Aromatic rings lie among charged side chains on the surface of this target, an isochorismatase family protein from Lactococcus. A binder has to cover greasy patches while leaving nearby charges either paired or in water.

Target sequence: MKSLIVIDMQEDYVGSQRNQSKYPYQVDILIDNINQKIATYAPNHVIYVTNKFFWERKQSEKKSVEGLAIVSKHIFEKRKASCFTNQLINLLQELNVNEIELVGVDGNYCVRASALAGKKSGFNILFNETCIGVSKPLKFKKTRNLLANSGIVFTS

Starting nanobody: QVQLVESGGGLVQAGGSLRLSCAASGYISLILEYGWFRQAPGKEREGVAAMQLFSGSTLYADSVKGRFTISRDKGKNTVYLQMDSLKPEDTATYYCAALVEDRDDTETWHWGQGTQVTVSS

Structure prediction before any mutation:
């Protein structure tokens, strides 16, 4: 089974009031591309992950960005680079997932870490560049080579 | 195995500036996040600023937003807190902290000894 994981598409990073010098994504294009990809999956196979700092309160809910299609209740928080928490792994096992498409932000950070961790865990990982935001394009040249050499499949 | 040493604290007049430094040593490749925390007498320790290495994100407490800046010098393994427009209520002991991932995939905070910042009116 194939699932889509939407990483860190939260108001903090891609919202209209984000720090744009830190997060210079083309957010309208990115959200539209991700929404089109979400529409190709059964809702039960669409999973959302948000990022928190360790000292942020549990009640301090991170909001998915306005305009992002929310089609499932599979919404997880992470406080590590990789999205592969025990909770997420348990869901993937219940859904018999063996292939994962990754979308979201940032291709040099959380998405990269998730791709490598997912490959190490035995999943087939699809890295969808048109649906992945990158704040530092020059750094991403090295990231692409690392991911390709690790057996990550790039898609569009 | 991670050691953190703060410096740069002192006495400063309101409206002034200080820069705190935190030198990290040991197994620093295991560090996921740096933080600056502070504790005023009779109060609980509170977060001031944080930097996640794995997400590239920074976070500031509302009380310091726009006045304090966290930054890092990779070459020196040093994290800074630039404190501008200081107020008497910023008086506290300031602690550097690092969130470290251990070998068994647990995460623990490692703390420096603290440096005193005193802002006089």
């Amino acid at each position: 089974m194939k699932s889509l994981i939407v990483i860190d598409m939260q108001e903090d990073y891609v919202g209209s009031q984000r720090n744009q010098s830190k997060y210079p994504y083309q957010v309208d294009i990115l959200i539209d591309n991700i929404n089109q990809k979400i529409a190709t999956y059964a809702p039960n196979h669409v999973i959302y992950v948000t990022n928190k700092f360790f000292w942020e309160r549990k009640q301090s809910e991170k909001k998915s960005v306005e305009g992002l299609a929310i089609v499932s209740k599979h919404i997880f928080e992470k406080r590590k680079a990789s999205c592969f928490t025990n909770q997420l792994i348990n869901l993937l096992q219940e859904l018999n997932v063996n292939e994962i498409e990754l979308v979201g932000v940032d291709g040099n950070y959380c998405v990269r870490a998730s791709a490598l961790a997912g490959k190490k865990s035995g999943f087939n990982i699809l890295f969808n560049e048109t649906c992945i935001g990158v704040s530092k394009p020059l750094k991403f040249k090295k990231t692409r080579n690392l991911l390709a050499n690790s057996g990550i499949v790039f898609t569009s | 195995q991670v050691q953190l040493v703060e410096s740069g604290g002192g006495l400063v007049q309101a409206g002034g500036s200080l820069r705190l430094s935190c030198a990290a040593s040991g197994y620093i490749s295991l560090i996921l996040e740096y933080g600056w925390f502070r504790q005023a007498p009779g109060k609980e320790r509170e977060g001031v600023a944080a930097m996640q290495l794995f997400s590239g994100s920074t976070l500031y407490a509302d009380s310091v937003k726009g006045r304090f800046t966290i930054s890092r010098d990779k070459g020196k393994n040093t994290v800074y807190l630039q404190m501008d427009s200081l107020k008497p209520e910023d008086t506290a002991t300031y602690y550097c902290a690092a969130l470290v991932e251990d070998r068994d995939d647990t995460e623990t905070w490692h703390w420096g000894q603290g440096t005193q910042v005193t802002v006089s009116s």

Every structure and outcome here is a model's prediction, and none has been measured. Numbering runs sequentially along each chain, without an antibody scheme. Edits are always in the binder, and each mutant is compared with the working design, the best so far. Initially that is the starting nanobody, which has no reliable pose and so no contacts to describe.

Is binding lost with Phe54Thr in CDR2 and Asp105Ser in CDR3? Yes, predicted binding declines. The mutant gives up a ring and a charge, but it too lacks a reliable pose, so contacts offer no explanation.

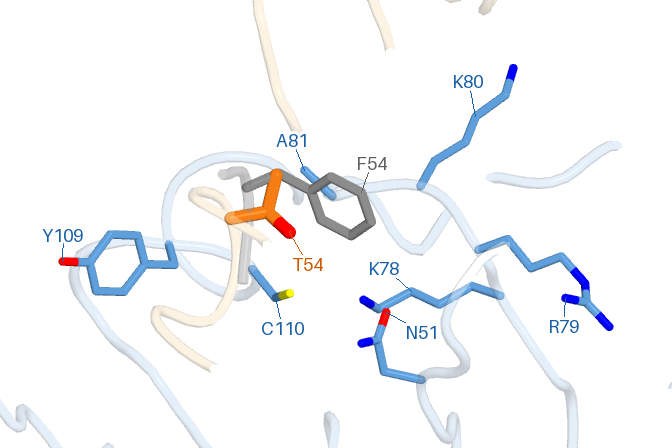
Phe54Thr near target Lys80, Ala81 and Tyr109, with the old side chain gray, the new one orange and target residues blue. The close-ups each come from a single predicted structure, whose polar contacts are dashed; only those that persist from model to model count as bonds in the text.

Would ordering Glu33Leu in CDR1 with Leu59Phe in CDR2 give a better binder? No, a worse one is predicted. Both edits add greasy surface, yet the placement stays uncertain.

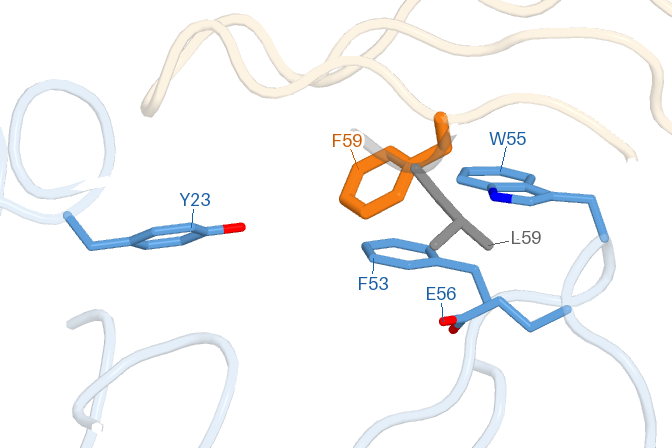
Leu59Phe with target Tyr23, Phe53, Trp55 and Glu56.

Would Leu59Phe alone compromise the hold on the target? Yes, the modelled hold loosens. The larger ring is unhelpful by itself in this background, and no dependable pose shows why.

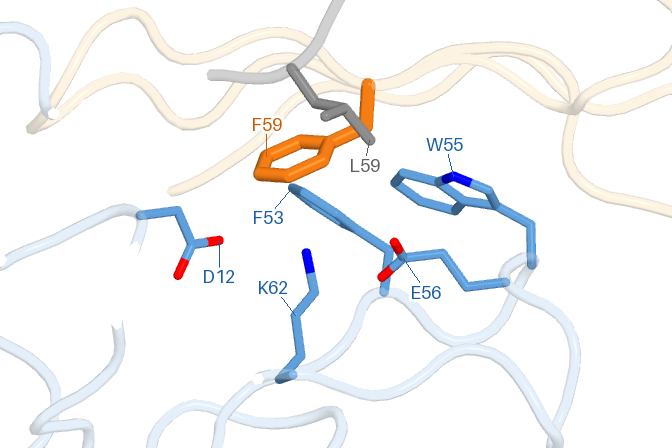
Leu59Phe with target Phe53, Trp55, Glu56 and Lys62.

Would Gln52His in CDR2 make a stronger or weaker binder? Weaker, by prediction. Swapping a flexible amide for an imidazole ring leaves the binding arrangement unresolved.

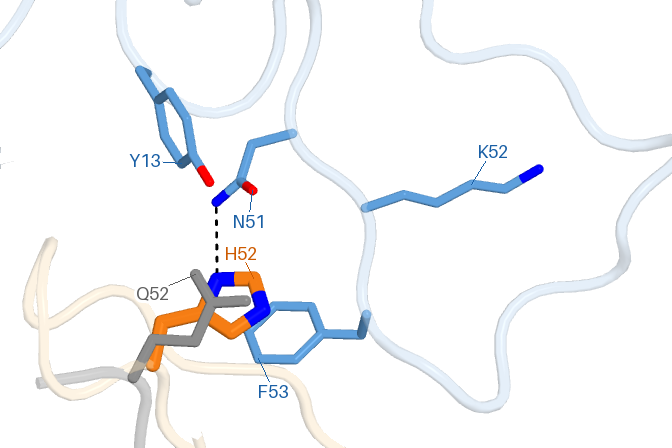
Gln52His with target Tyr13, Asn51, Lys52 and Phe53.

Does a mutant with Ser57Pro in CDR2 and Glu101Asp in CDR3 bind more tightly or more loosely? More loosely, the model says. Proline restricts the backbone and aspartate shortens an acid's reach, but without a trustworthy pose neither can be blamed.

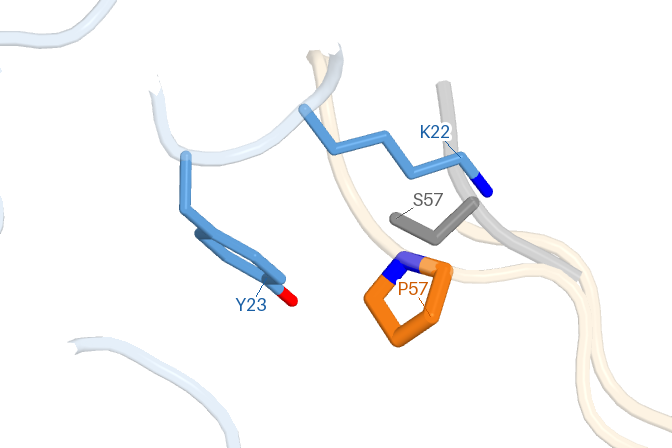
Ser57Pro with target Lys22 and Tyr23.

Is binding lost with Gln52Pro in CDR2 and Leu99Trp in CDR3? Yes, computed binding falls. The nanobody still finds no definite position, and the cause is unclear.

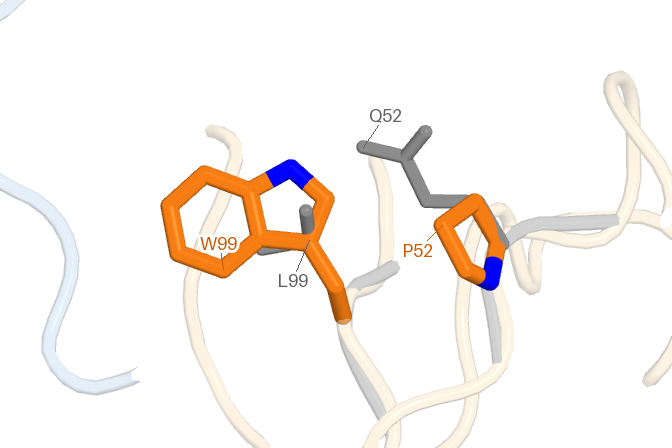
Gln52Pro and Leu99Trp, with no target residue close enough to draw.

Would ordering Ser55Gly in CDR2 with Arg103Ala in CDR3 give a better binder? Yes, a far better one is predicted, and it becomes the working design. A credible pose appears, with binder Gly55 grazing target Lys22 and Tyr23 and binder Ala103 making no lasting contact. Glycine may let CDR2 fit more closely, or removing arginine may ease repulsion from the target's basic residues. The credit belongs to the pair.

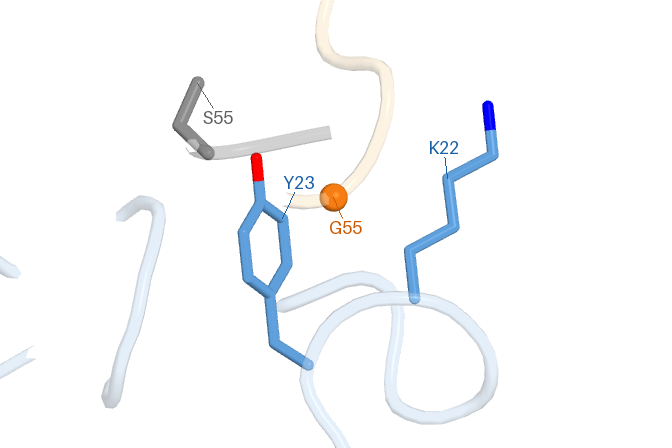
Ser55Gly with target Lys22 and Tyr23.

Would Leu59Asp with Asp104Phe compromise the hold? Binder Leu59 rests against target Phe53, Trp55 and Glu56, and in CDR3 the backbone of Asp104 hydrogen-bonds to target Lys120. Yes, the predicted hold weakens greatly. The pose is no longer reliable. An acid beside two rings and a glutamate is a plausible culprit, though Phe104 could contribute.

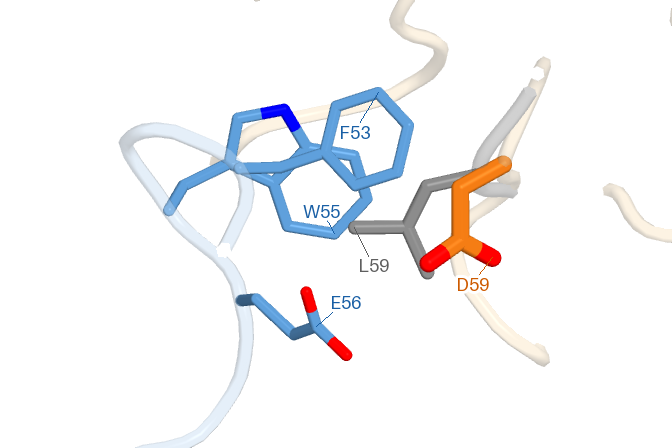
Leu59Asp with target Phe53, Trp55 and Glu56.

Would Glu33Val with Thr58Leu make a stronger or weaker binder? Binder Glu33 lies against target Phe53 and hydrogen-bonds to the backbone of target Phe54, while Thr58 in CDR2 only brushes target Phe53. Much weaker, by prediction. The placement becomes uncertain. Valine's side chain cannot make that hydrogen bond, which may matter, but its effect is not isolated.

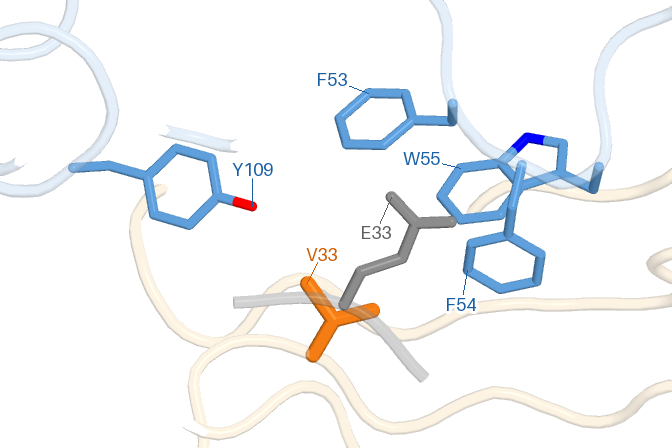
Glu33Val with target Phe53, Phe54, Trp55 and Tyr109.

Does Glu101Leu bind more tightly or more loosely? Binder Glu101 forms a salt bridge with target Arg112. More tightly, the model says, so the edit joins the working design. Leucine now nestles against Ala113 on a target helix. An exposed salt bridge competes with water and often earns little, so covering nonpolar surface may be worth more here.

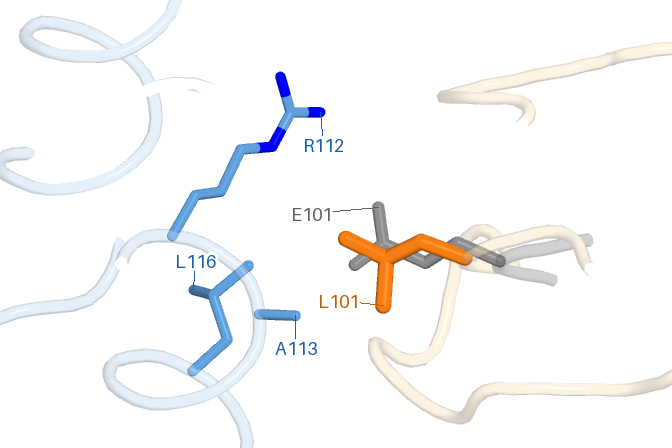
Glu101Leu with target Arg112, Ala113 and Leu116.

Is binding lost with Leu59Arg and Glu107Leu? Binder Leu59 covers target Phe53, Trp55 and Glu56. In CDR3, Glu107 sits against target Lys80 and Ala81, hydrogen-bonding to the former through its own backbone and to the backbones of target Ala81 and Ser82. Yes, predicted binding drops steeply. No dependable pose remains. Charging a greasy contact and removing a polar anchor could each be costly.

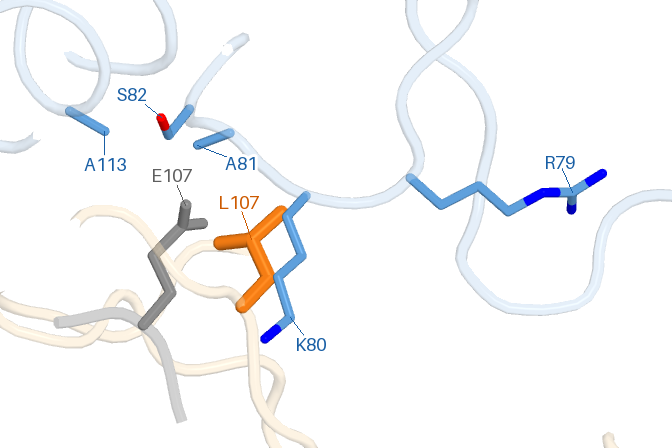
Glu107Leu with target Lys80, Ala81 and Ser82.

Would ordering Leu32Phe with Ser57Arg give a better binder? In CDR1, Leu32 touches target Ala81, while binder Ser57 hydrogen-bonds to target Tyr23. Yes, a better one is predicted, and both edits enter the working design.

Binder Phe32 reaches target Ala81, Tyr109 and Ala113. Binder Arg57 lies along target Asp12, Tyr13 and Tyr23 and forms a salt bridge with that aspartate, despite the like charge of nearby target Lys62. New hydrogen bonds link the backbone of binder Phe54 to target Tyr23 and binder Thr106 to target Lys120, while binder Leu101 leaves target Ala113. Both larger side chains probably fill available space, but their shares are unknown.

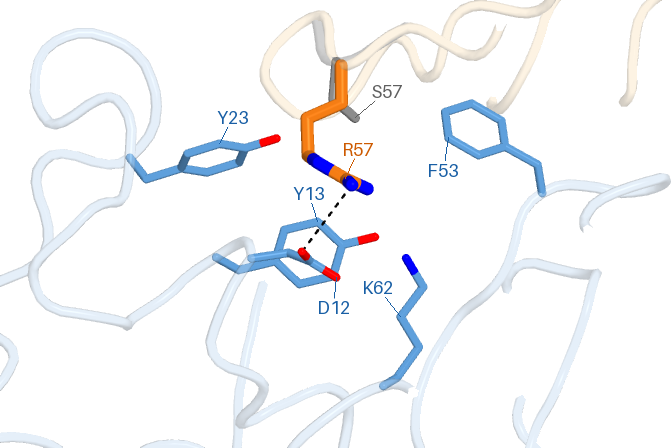
Ser57Arg with target Asp12, Tyr13, Tyr23 and Lys62.

Would Gly55Glu with Asp105Pro compromise the hold? Binder Gly55 grazes target Lys22 and Tyr23, and Asp105 leans on target Leu116. Yes, the modelled hold loosens greatly. Glu55 packs and hydrogen-bonds with target Tyr13 and Tyr23, but Pro105 only skims target Phe84 and the pose shifts. Binder Ser29 loses its hydrogen bond to target Arg112, binder Phe32 leaves target Ala113, and binder Phe54 stops packing on target Tyr23. Added bulk or a stiffer CDR3 may displace these contacts.

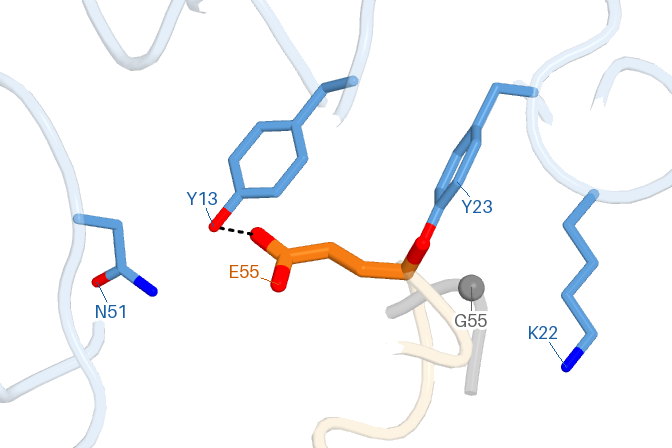
Gly55Glu with target Tyr13, Lys22 and Tyr23.

Would Leu59Arg alone make a stronger or weaker binder? The leucine still covers target Phe53, Trp55 and Glu56. Much weaker, by prediction. Arginine keeps all these neighbours and adds a salt bridge to the glutamate, so the contacts do not explain the loss. Perhaps shielding its charge from water costs more than the pairing repays.

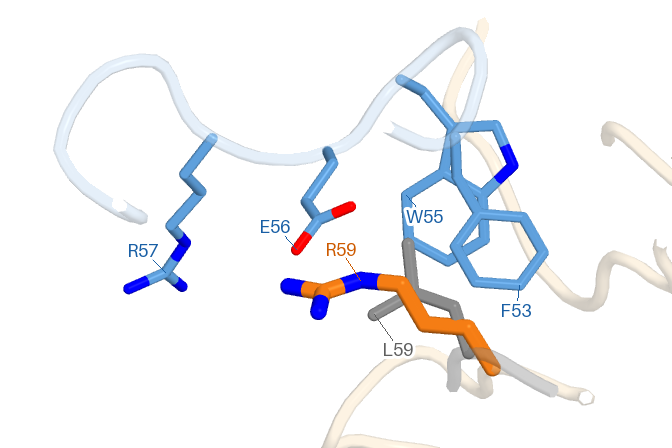
Leu59Arg with target Phe53, Trp55 and Glu56.

Does Phe54Tyr bind more tightly or more loosely? Binder Phe54 sits among target Tyr13, Tyr23, Tyr25, Val105, Asp106 and Tyr109, its backbone bonded to Tyr23. Neither; predicted binding is about the same, and the working design keeps phenylalanine. Tyrosine preserves most contacts, gaining a hydrogen bond to target Tyr25 and losing touch with target Val105. The shared ring seems to do the work.

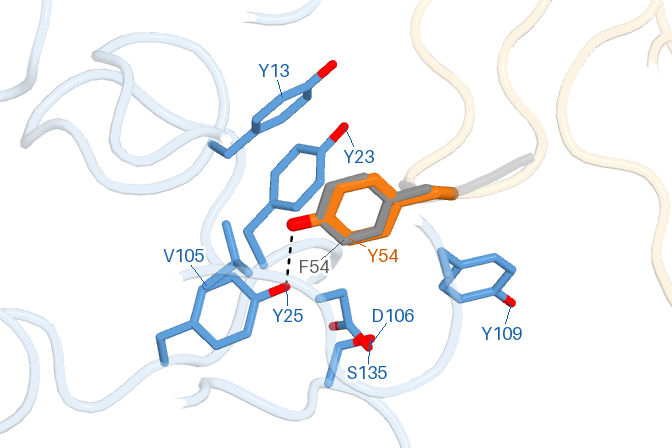
Phe54Tyr with target Tyr13, Tyr23, Tyr25, Val105 and Tyr109.

Is binding lost with Glu33Tyr and Gly55Tyr? Binder Glu33 touches target Phe53 and bonds to the target's Phe54 backbone, while Gly55 just reaches target Lys22 and Tyr23. Yes, computed binding falls sharply. Tyr33 lies against both target phenylalanines without the hydrogen bond. Tyr55 packs against target Tyr13, Tyr23 and Asp106 and hydrogen-bonds to target Asp8, Tyr23, Val105 and Asp106. Yet binder Phe54 loses target Tyr13 and its backbone bond, and binder Leu30 leaves target Arg112. The new ring at 55 may compete for its neighbour's pocket.

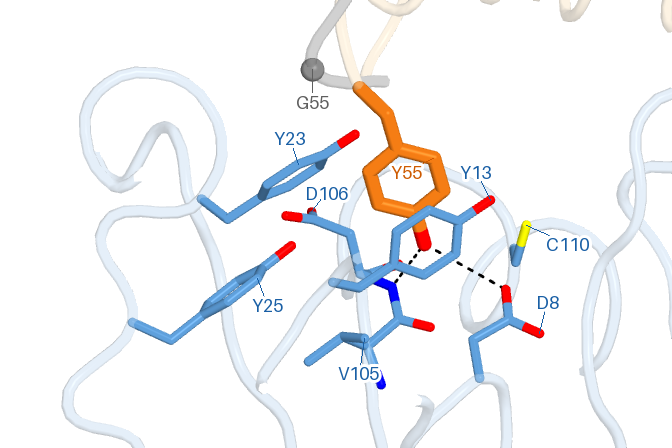
Gly55Tyr with target Asp8, Tyr13, Tyr23, Val105 and Asp106.

Would ordering Gly55Ala with Leu99Arg give a better binder? Binder Gly55 lightly touches target Lys22 and Tyr23, and Leu99 rests on target Lys80. No, a far worse one is predicted. Ala55 meets target Tyr13, and Arg99 hydrogen-bonds to the backbone of target Arg79. Binder Ser29, Gln52 and Leu53 gain contacts, but Ser29 and Leu30 both lose target Arg112, and Leu30 also loses target Tyr109. Either the added methyl or a positive charge beside basic residues could unsettle the fit.

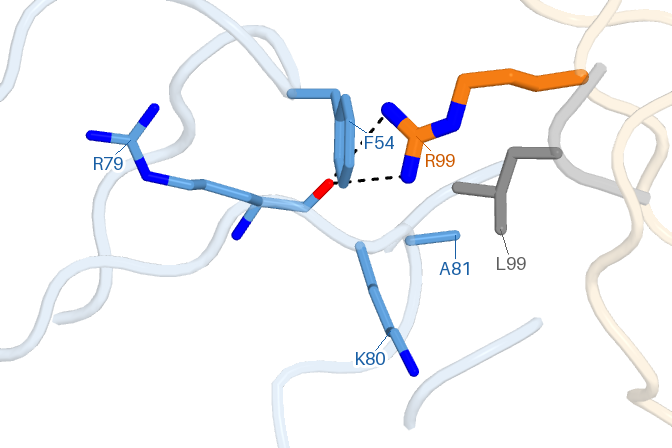
Leu99Arg with target Arg79, Lys80 and Ala81.

Would Phe54Ile with Asp104Ile compromise the hold? Binder Phe54 occupies the target's tyrosine-rich pocket, and the Asp104 backbone bonds to target Lys120. Yes, the predicted hold weakens. Ile54 reaches only target Asp106 and Tyr109, and Ile104 has no stable partner. Binder Phe32 gains target Cys110 and binder Leu101 gains target Tyr109, but binder Ser29 and Leu30 lose their contacts. Isoleucine probably underfills the pocket, though both edits may contribute.

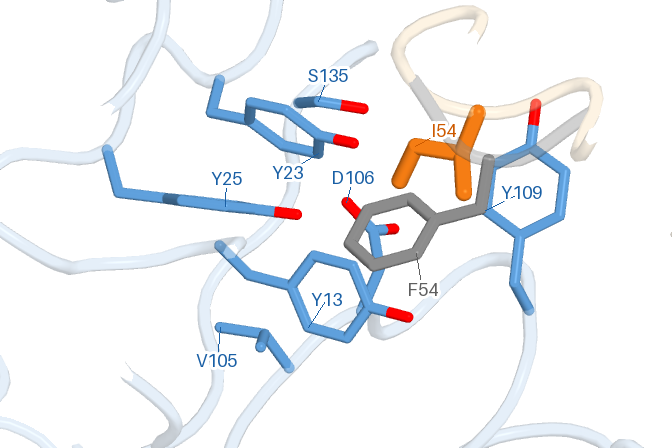
Phe54Ile with target Tyr13, Tyr23, Tyr25, Asp106 and Tyr109.

The best design overall carries Leu32Phe, Ser55Gly, Ser57Arg, Glu101Leu and Arg103Ala. It is predicted to bind far better than the start, with a confidently modelled interface.

Final nanobody: QVQLVESGGGLVQAGGSLRLSCAASGYISLIFEYGWFRQAPGKEREGVAAMQLFGGRTLYADSVKGRFTISRDKGKNTVYLQMDSLKPEDTATYYCAALVLDADDTETWHWGQGTQVTVSS

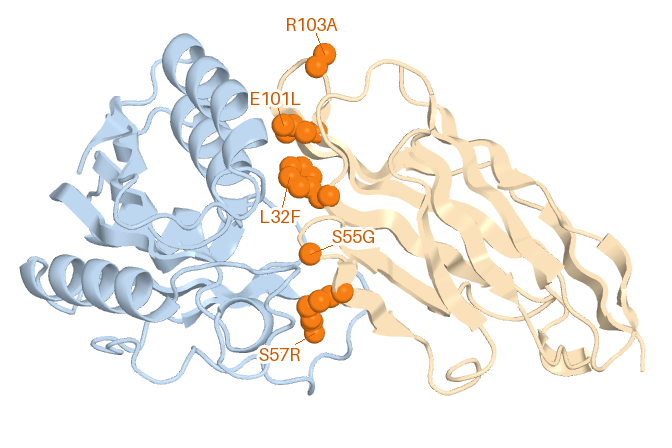
The whole final complex, with the target pale blue, the binder pale orange and side chains that differ from the start as orange spheres.

For this target, the predictions favor an aromatic ring at binder position 54, either phenylalanine or tyrosine, in the tyrosine-rich pocket, with glycine beside it at 55. They favor leucine at 59 against target Phe53 and Trp55, a loop also covered by binder Phe37 and Ala50. Leucine is preferred to glutamate at 101. Phe32 against target Tyr109 and Ala113 and Arg57 beside target Asp12 are supported as a pair, as are Gly55 and Ala103.

The models also favor keeping binder Glu33 and Glu107, which bond to target backbone, and the grip of binder Ser29 and Leu30 on target Arg112, although none was tested alone. They disfavor charge at 59 and, on evidence from paired edits, any side chain tried at 55. Above all, they discourage adding a salt bridge or hydrogen bond at the expense of the surrounding fit.